The target was ribosomal protein L11 methylase PrmA, possibly only one domain of it, and the binder was a 90-residue minibinder. The site combined a glutamine-rich loop, a helical surface bearing charged side chains and isoleucines, and a nearby histidine and tryptophan.

Target sequence: MNTTETINWKTFKEKLLQNPELDLQFQYAENKRVDASYHITEIKQAPITSVDCGGVLNKWTEIIVQLWEPENQQQLRAMKVKKALSIIDIVEKVLPLDNAATVKIEFGNSAFDTRQMFPNEIIIDGEDLIIDLRPDAVQCKAIDRGGSCGTTASGEECCAPAEKPKIELKNLAATSCCTPGSGCC

Starting binder: GEFSLSEEEKEEIFEELERIFEEFDLFFDAFIYPRGDAVYIDIYPLREDELSPRERRELRAELRAFFRRARRRYGPRIRLRLPNSEIEFN

Folding the sequences together gives this model.
């Protein structure tokens, strides 16, 4: 299992469609499950544009399924997968969702800071379909491309130009604003 | 002073509501919480607009019957609502 792999929306829905009668559960940390009384409160589609530490423009779309635990527990078992599918269908009638978008699950409670997490593994255990979640691992995208942090795809430092006011001074080019800790990029 | 329901009582309510909504092939969300001197049961049917007018009347009748059973079992301080429809049962 690769800790950096993601699942797109199409694949996520297909896994649900294969198991409509199972109880849908989420594991948000080792041996910790989202309470069975959780609700799906929002499904968000987030187009993202970024410039990474290598100076490269990146664009992608995320779909974020938000889970919420009411303070007063109403039930001892989780919703069936088919209920989650019905909720998705309601959302998609109003907001077309991109099948290629990356799926995340957003969750927090009084003991667990709200985070967006990736489906790590989908586990069938008896009558349960358990989506195991892993934290979002942060890493410089330039390293993923075989470069180093702070350089462009061509190997140049990714710092902004050294001059600011027209006043001085150029010895700043020697400080390489793409050096880690230099404050560039 | 404050009236509340146990976790087991809330589960009984949810299970009964599930049986009712299954008859109509609908899902729902429900919130059961104390407020003031009452316990509120707020029900949000999913896809209620897909019911015929007859089916909607039947669902409302079943929910009213459920409301009367709940008051007999848990006491008179139960409030049942369909907030999206602006209905409170009496």

Nothing was measured in a laboratory: every structure and outcome here was computed. Each candidate was made from the parent sequence, the best design up to that point, and compared with it.

In the starting model, binder Glu7, Glu11 and Phe14, on the first helix, met the target loop at Gln73, Leu76 and Gln75, respectively. Binder Phe27 and the following strand lay against the target around Lys83, His39 and Trp68. A binder loop carrying Leu46, Arg47 and Glu50 reached target Asp89, Ile90 and Lys93.

## Candidate 1

The Phe31Asn and Arg47Lys variant's predicted grip was no tighter or looser than before, so the parent sequence stayed. On the binder strand, asparagine gave up the ring's packing against target His39 and Trp68. Binder Lys47 preserved the positive charge and the salt bridge to target Asp89. The aromatic contact therefore looked dispensable, unless other changes had compensated.

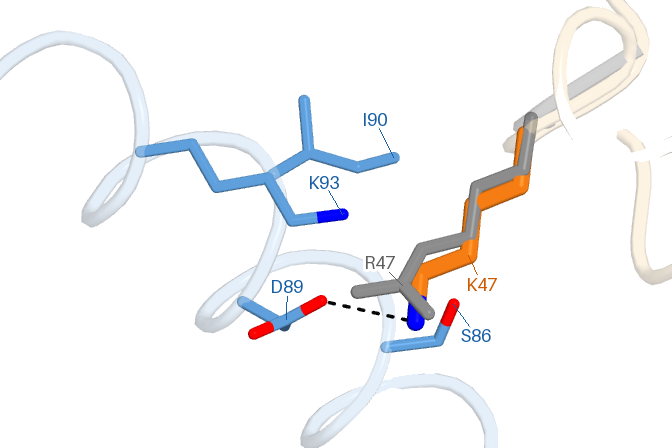
Arg47Lys, with the old side chain gray, the new one orange, and target Ser86, Asp89, Ile90 and Lys93 blue. Each close-up shows one of several predicted models, with close polar atoms joined by dashes; the discussion ignores those that don't recur across predictions.

## Candidate 2

After Phe14Leu, Glu18Lys and Leu46Asp, the predicted affinity was far lower, and the candidate was dropped. It could not be placed reliably on the target. Binder Leu46 had rested against target Ile90, where a carboxylate could lose water without finding a partner, but the two helix substitutions may also have contributed.

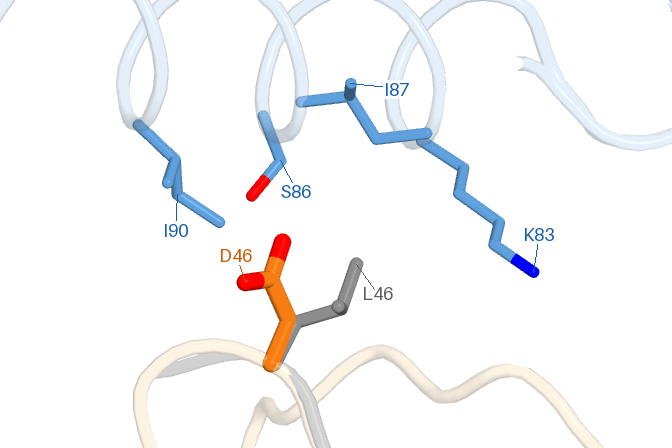
Leu46Asp, overlaid on the parent pose, with target Lys83, Ser86, Ile87 and Ile90.

## Candidate 3

The Lys10Arg, Phe14Val and Glu15Leu variant seemed, in the model, to bind about as strongly as the parent sequence, which was retained. Binder Val14 only brushed target Gln75, where phenylalanine had packed, while Arg10 and Leu15 grazed target Gln74 and Arg77. A large ring at position 14 appeared unnecessary.

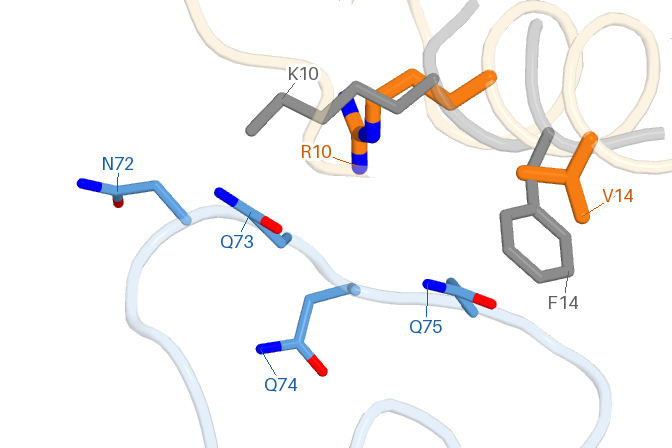
Lys10Arg and Phe14Val with target Asn72, Gln73, Gln74 and Gln75.

## Candidate 4

Phe14Tyr with Ala30Thr left the computed stability of the complex about unchanged, and neither was kept. Binder Tyr14 lay against target Gln75 as phenylalanine had, consistent with their similar rings. On the strand, Thr30 made only glancing contact with target Gln74.

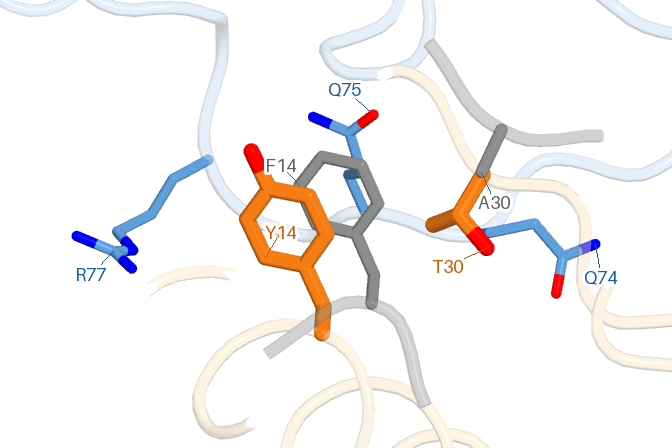
Phe14Tyr and Ala30Thr with target Gln74, Gln75 and Arg77.

## Candidate 5

Phe14Ala, Phe28Tyr and Glu50Gln in the binder weakened predicted binding and were discarded. With no dependable pose, only the old contacts offered clues. Alanine removed the ring facing target Gln75, and neutral glutamine could not sustain the salt bridge to target Lys93. Binder Phe28 had bonded to target Lys83 through its backbone, leaving tyrosine's role unclear.

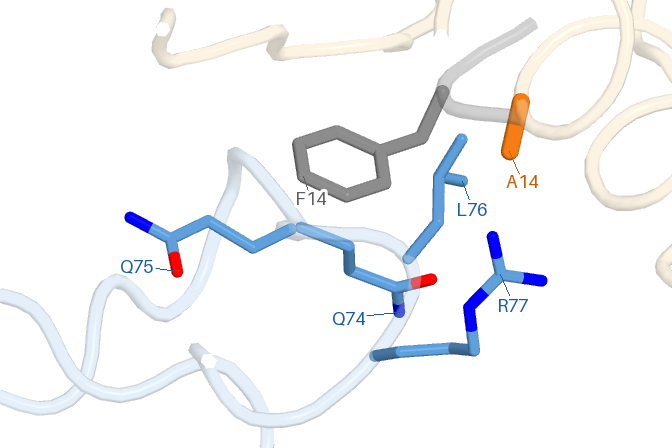
Phe14Ala with target Gln74, Gln75, Leu76 and Arg77.

## Candidate 6

Following Lys10Asn and Phe28Leu, predicted affinity decreased, and the parent sequence stayed. The new placement was uncertain, and the old contacts did not explain the loss: binder Lys10 had only skimmed the target loop, and leucine could in principle make the same backbone hydrogen bond as Phe28.

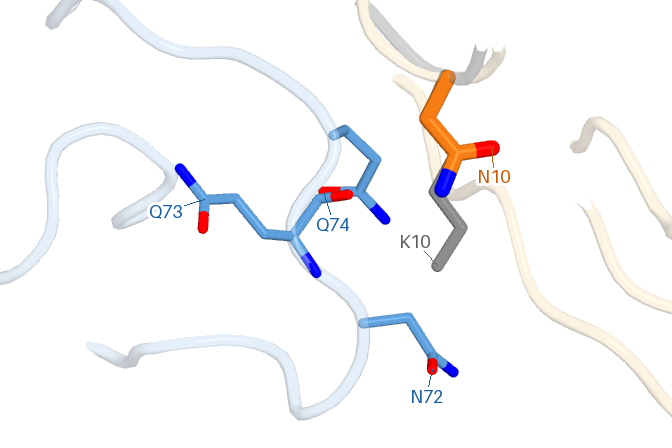
Lys10Asn, overlaid on the parent pose, with target Asn72, Gln73 and Gln74.

## Candidate 7

The Asp29Glu and Phe31Met variant's modelled grip was looser than before, and it was set aside. No trustworthy arrangement emerged. The longer acid at binder position 29 may have fitted target Lys83 less well despite its unchanged charge, although the flexible methionine replacing the ring beside target His39 and Trp68 could also have mattered.

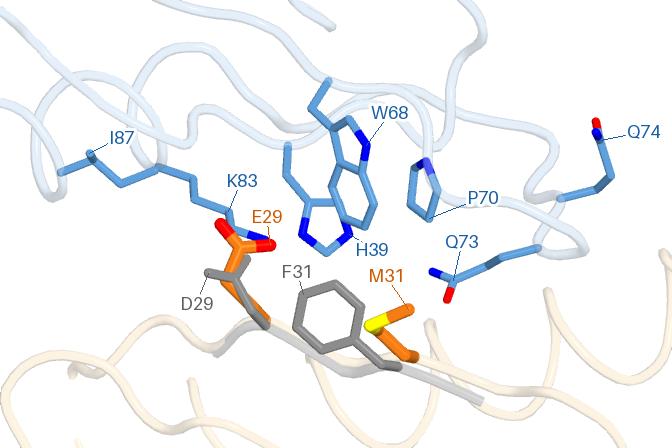
Phe31Met and Asp29Glu with target residues including His39, Trp68 and Lys83.

## Candidate 8

After Glu11Asp, Glu18Met and Phe31Ile, the computed affinity was much lower, so none was carried forward. Binder Glu11 had hydrogen-bonded to the backbone of target Leu76, Phe31 had met target His39 and Trp68, and Glu18 had lacked a steady partner. Without a reliable pose, the shortened acid could not be blamed over the other substitutions.

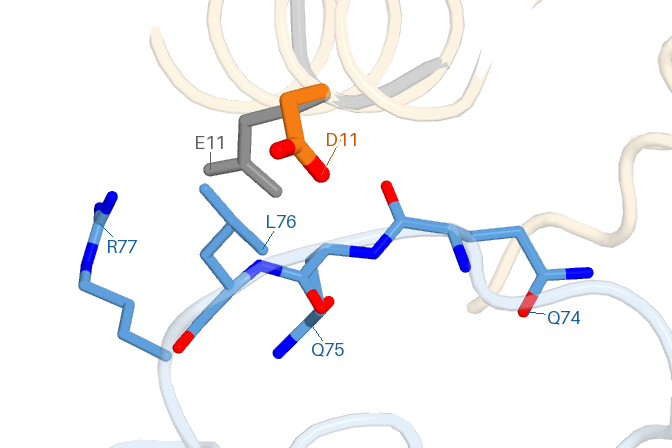
Glu11Asp, overlaid on the parent pose, with target Gln74, Gln75, Leu76 and Arg77.

## Candidate 9

The Glu7Phe, Glu18Phe and Ile32Val variant was predicted to bind far less strongly than the parent sequence and was rejected. Its position on the target was unresolved. A rigid ring at binder position 7 might have fitted poorly beside target Gln73, or the other substitutions, at positions with little target contact, might have disturbed the binder itself.

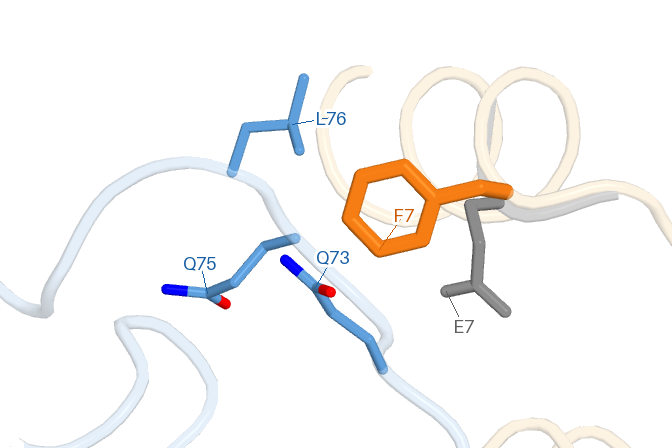
Glu7Phe, overlaid on the parent pose, with target Gln73, Gln75 and Leu76.

## Candidate 10

Glu7Leu, Glu11Asp and Ile43Val stabilized the modelled complex, and this candidate became the parent sequence. Where binder Glu7 had met only target Gln73, leucine lay along the loop from Gln73 to Leu76, plausibly because its nonpolar surface suited Leu76 and the glutamines' methylene groups. Binder Asp11 kept the hydrogen bond to the Leu76 backbone, Val43 had no steady target contact, and Leu46 eased away from target Ile90.

Leucine was a likely contributor, though it was not tested alone. Glu11Asp had also appeared in candidate 8, showing that a losing combination need not condemn each member.

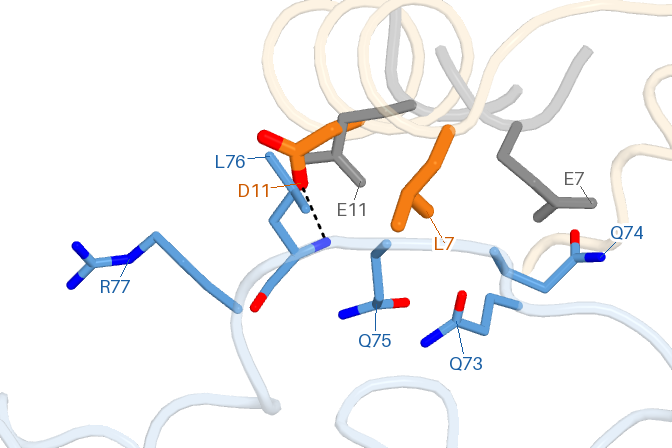
Glu11Asp and Glu7Leu with the target loop from Gln73 to Arg77.

## Candidate 11

Asp11Gln, Phe27Gln and Ile32Asn greatly weakened predicted binding and were not kept. No convincing pose was found. Binder Asp11 had bonded to the backbone of target Leu76, Phe27 had covered target Lys82, Lys83 and Ser86, and the Ile32 backbone had bonded to target Gln74. Swapping a charge and two hydrophobic side chains for neutral amides could have upset any of these contacts.

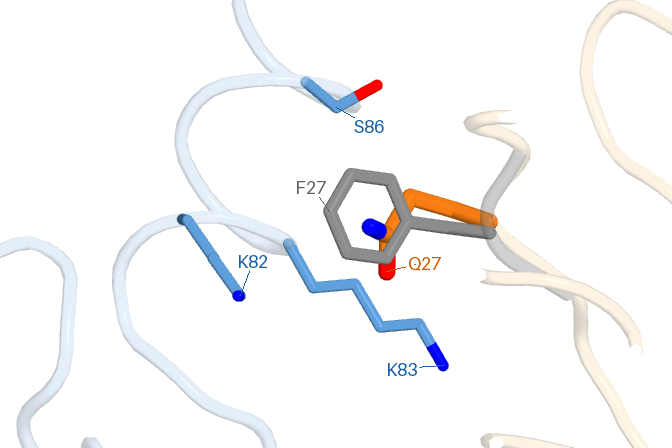
Phe27Gln, overlaid on the parent pose, with target Lys82, Lys83 and Ser86.

## Candidate 12

Following Ala30Leu and Ile32Val, predicted affinity was roughly maintained, and the parent sequence stayed. Binder Val32 kept the hydrogen bond to target Gln74, as was reasonable for a bond made by the backbone. Leu30 still only grazed target His39 and Gln74 despite its added bulk, and binder Phe14 lost its packing against Gln74.

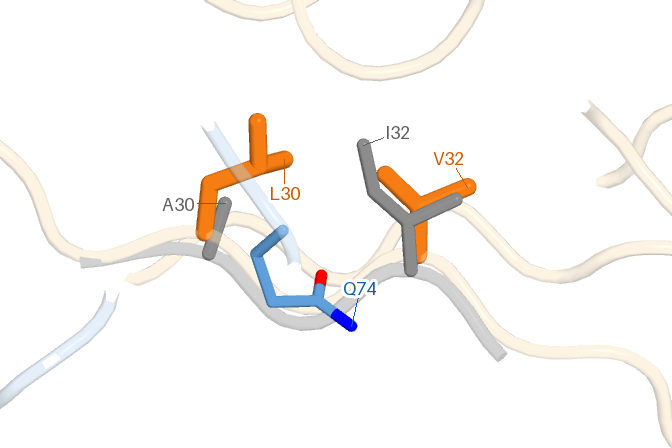
Ala30Leu and Ile32Val with target Gln74.

## Candidate 13

The Leu7Tyr, Lys10Arg and Phe28Tyr variant's predicted grip was far looser, and it was dropped. It could not be positioned with confidence. In the parent sequence, Leu7 had fitted along the target loop and Lys10 had hydrogen-bonded to the backbone of target Gln73. Bulkier replacements may have spoiled that fit, although changes to binder Phe28 had also accompanied earlier losses.

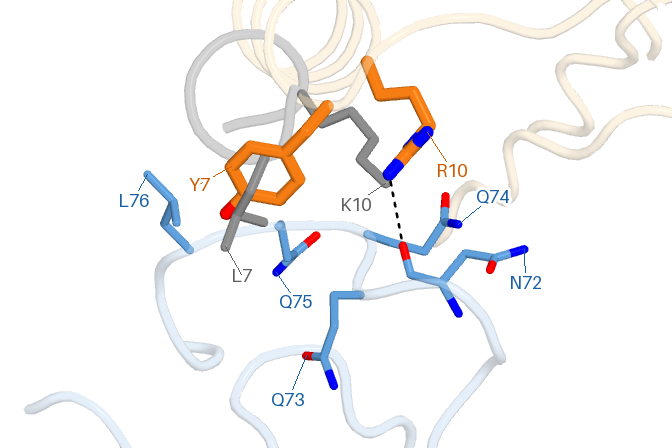
Leu7Tyr and Lys10Arg with the target loop from Asn72 to Leu76.

## Candidate 14

After Phe14Met, Asp29Asn and Leu46Tyr, the expected affinity was lower, and the parent sequence was retained. Binder Met14 made only faint contact with target Gln74 and Gln75, and Asn29 reduced the salt bridge with target Lys83 to a hydrogen bond. Binder Tyr46 gained packing against target Ile87 and Ile90, apparently without offsetting those losses.

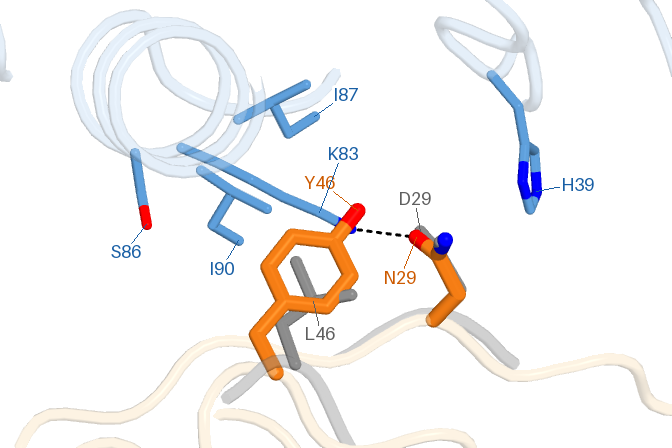
Leu46Tyr and Asp29Asn with target His39, Lys83, Ser86, Ile87 and Ile90.

## Candidate 15

The Phe31Gly and Arg47Lys variant seemed, in the model, to bind more strongly and became the parent sequence. The binder strand lost its packing against target His39 and Trp68, but its Ala30 gained a backbone hydrogen bond to target Gln74. Binder Lys47 kept the salt bridge to target Asp89, and Leu46 again settled against target Ile90.

Removing the ring may have let the strand approach the target loop. Arg47Lys had brought no gain alongside Phe31Asn, which pointed toward glycine, but that comparison involved a different parent sequence.

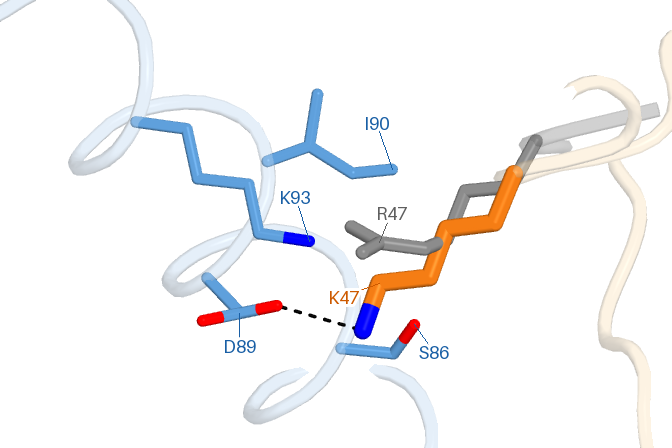
Arg47Lys with target Ser86, Asp89, Ile90 and Lys93.

## Candidate 16

Ser4Asp with Lys10Arg strongly destabilized the predicted complex, and both were discarded. Binder position 4 had no steady target contact before or after. Arg10 bonded to the backbone of target Asn72 instead of Gln73 and lost lysine's packing against Gln74. The hydrogen bonds from binder Asp11 to target Leu76 and from binder Ala30 to target Gln74 also disappeared. The longer arginine may have shifted the loop's fit, though an indirect effect of Asp4 remained possible.

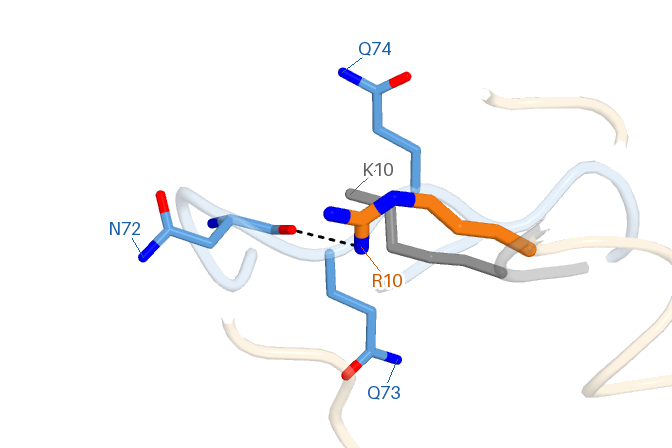
Lys10Arg with target Asn72, Gln73 and Gln74.

## Candidate 17

Following Phe14Val alone, predicted affinity increased, and the substitution was kept. Valine retained contact with target Gln75 while giving up Gln74. Meanwhile, binder Asp11 gained packing against Gln75, and binder Ile32 against Gln74, suggesting that the compact side chain let its neighbours settle closer. The same substitution had shown no benefit in candidate 3, where both its companions and the parent sequence differed.

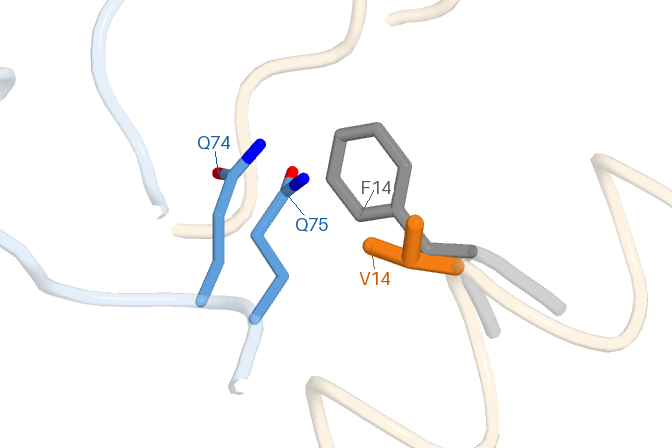
Phe14Val with target Gln74 and Gln75.

## The resulting design

Candidate 17 was the best overall, with a confidently modelled interface and far better predicted binding than the start. It carried Glu7Leu, Glu11Asp, Phe14Val, Phe31Gly, Ile43Val and Arg47Lys.

Final binder: GEFSLSLEEKDEIVEELERIFEEFDLFFDAGIYPRGDAVYIDVYPLKEDELSPRERRELRAELRAFFRRARRRYGPRIRLRLPNSEIEFN

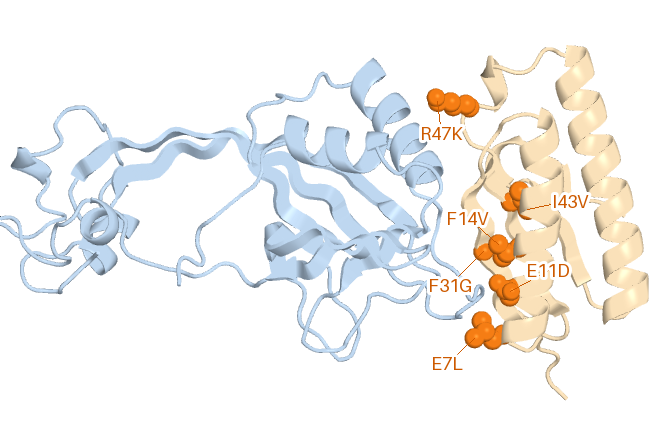
The final complex, with the target pale blue, the binder pale orange, and side chains that differ from the start as orange spheres.

Along target Gln73 to Leu76, the predictions favored a close fit from the binder helix: leucine at 7, compact valine at 14, and lysine at 10 and an acid at 11 to bond with the target backbone. On the binder strand, they favored glycine at 31, with the backbones of residues 30 and 32 bonding to target Gln74.

Against the target's helical surface, the favored binders kept an aromatic ring at 27 and the backbone bond from Phe28 to target Lys83. They also matched charges, pairing binder Asp29 with target Lys83, a basic residue at 47 with target Asp89, and binder Glu50 with target Lys93.

The predictions argued against aromatics at binder position 7, arginine at 10 once lysine had engaged the loop, an acid at 46, replacing Glu18, Phe27 or Phe28, and neutralizing the salt-bridging acids. Each of these cautions came from combined substitutions and so remained tentative.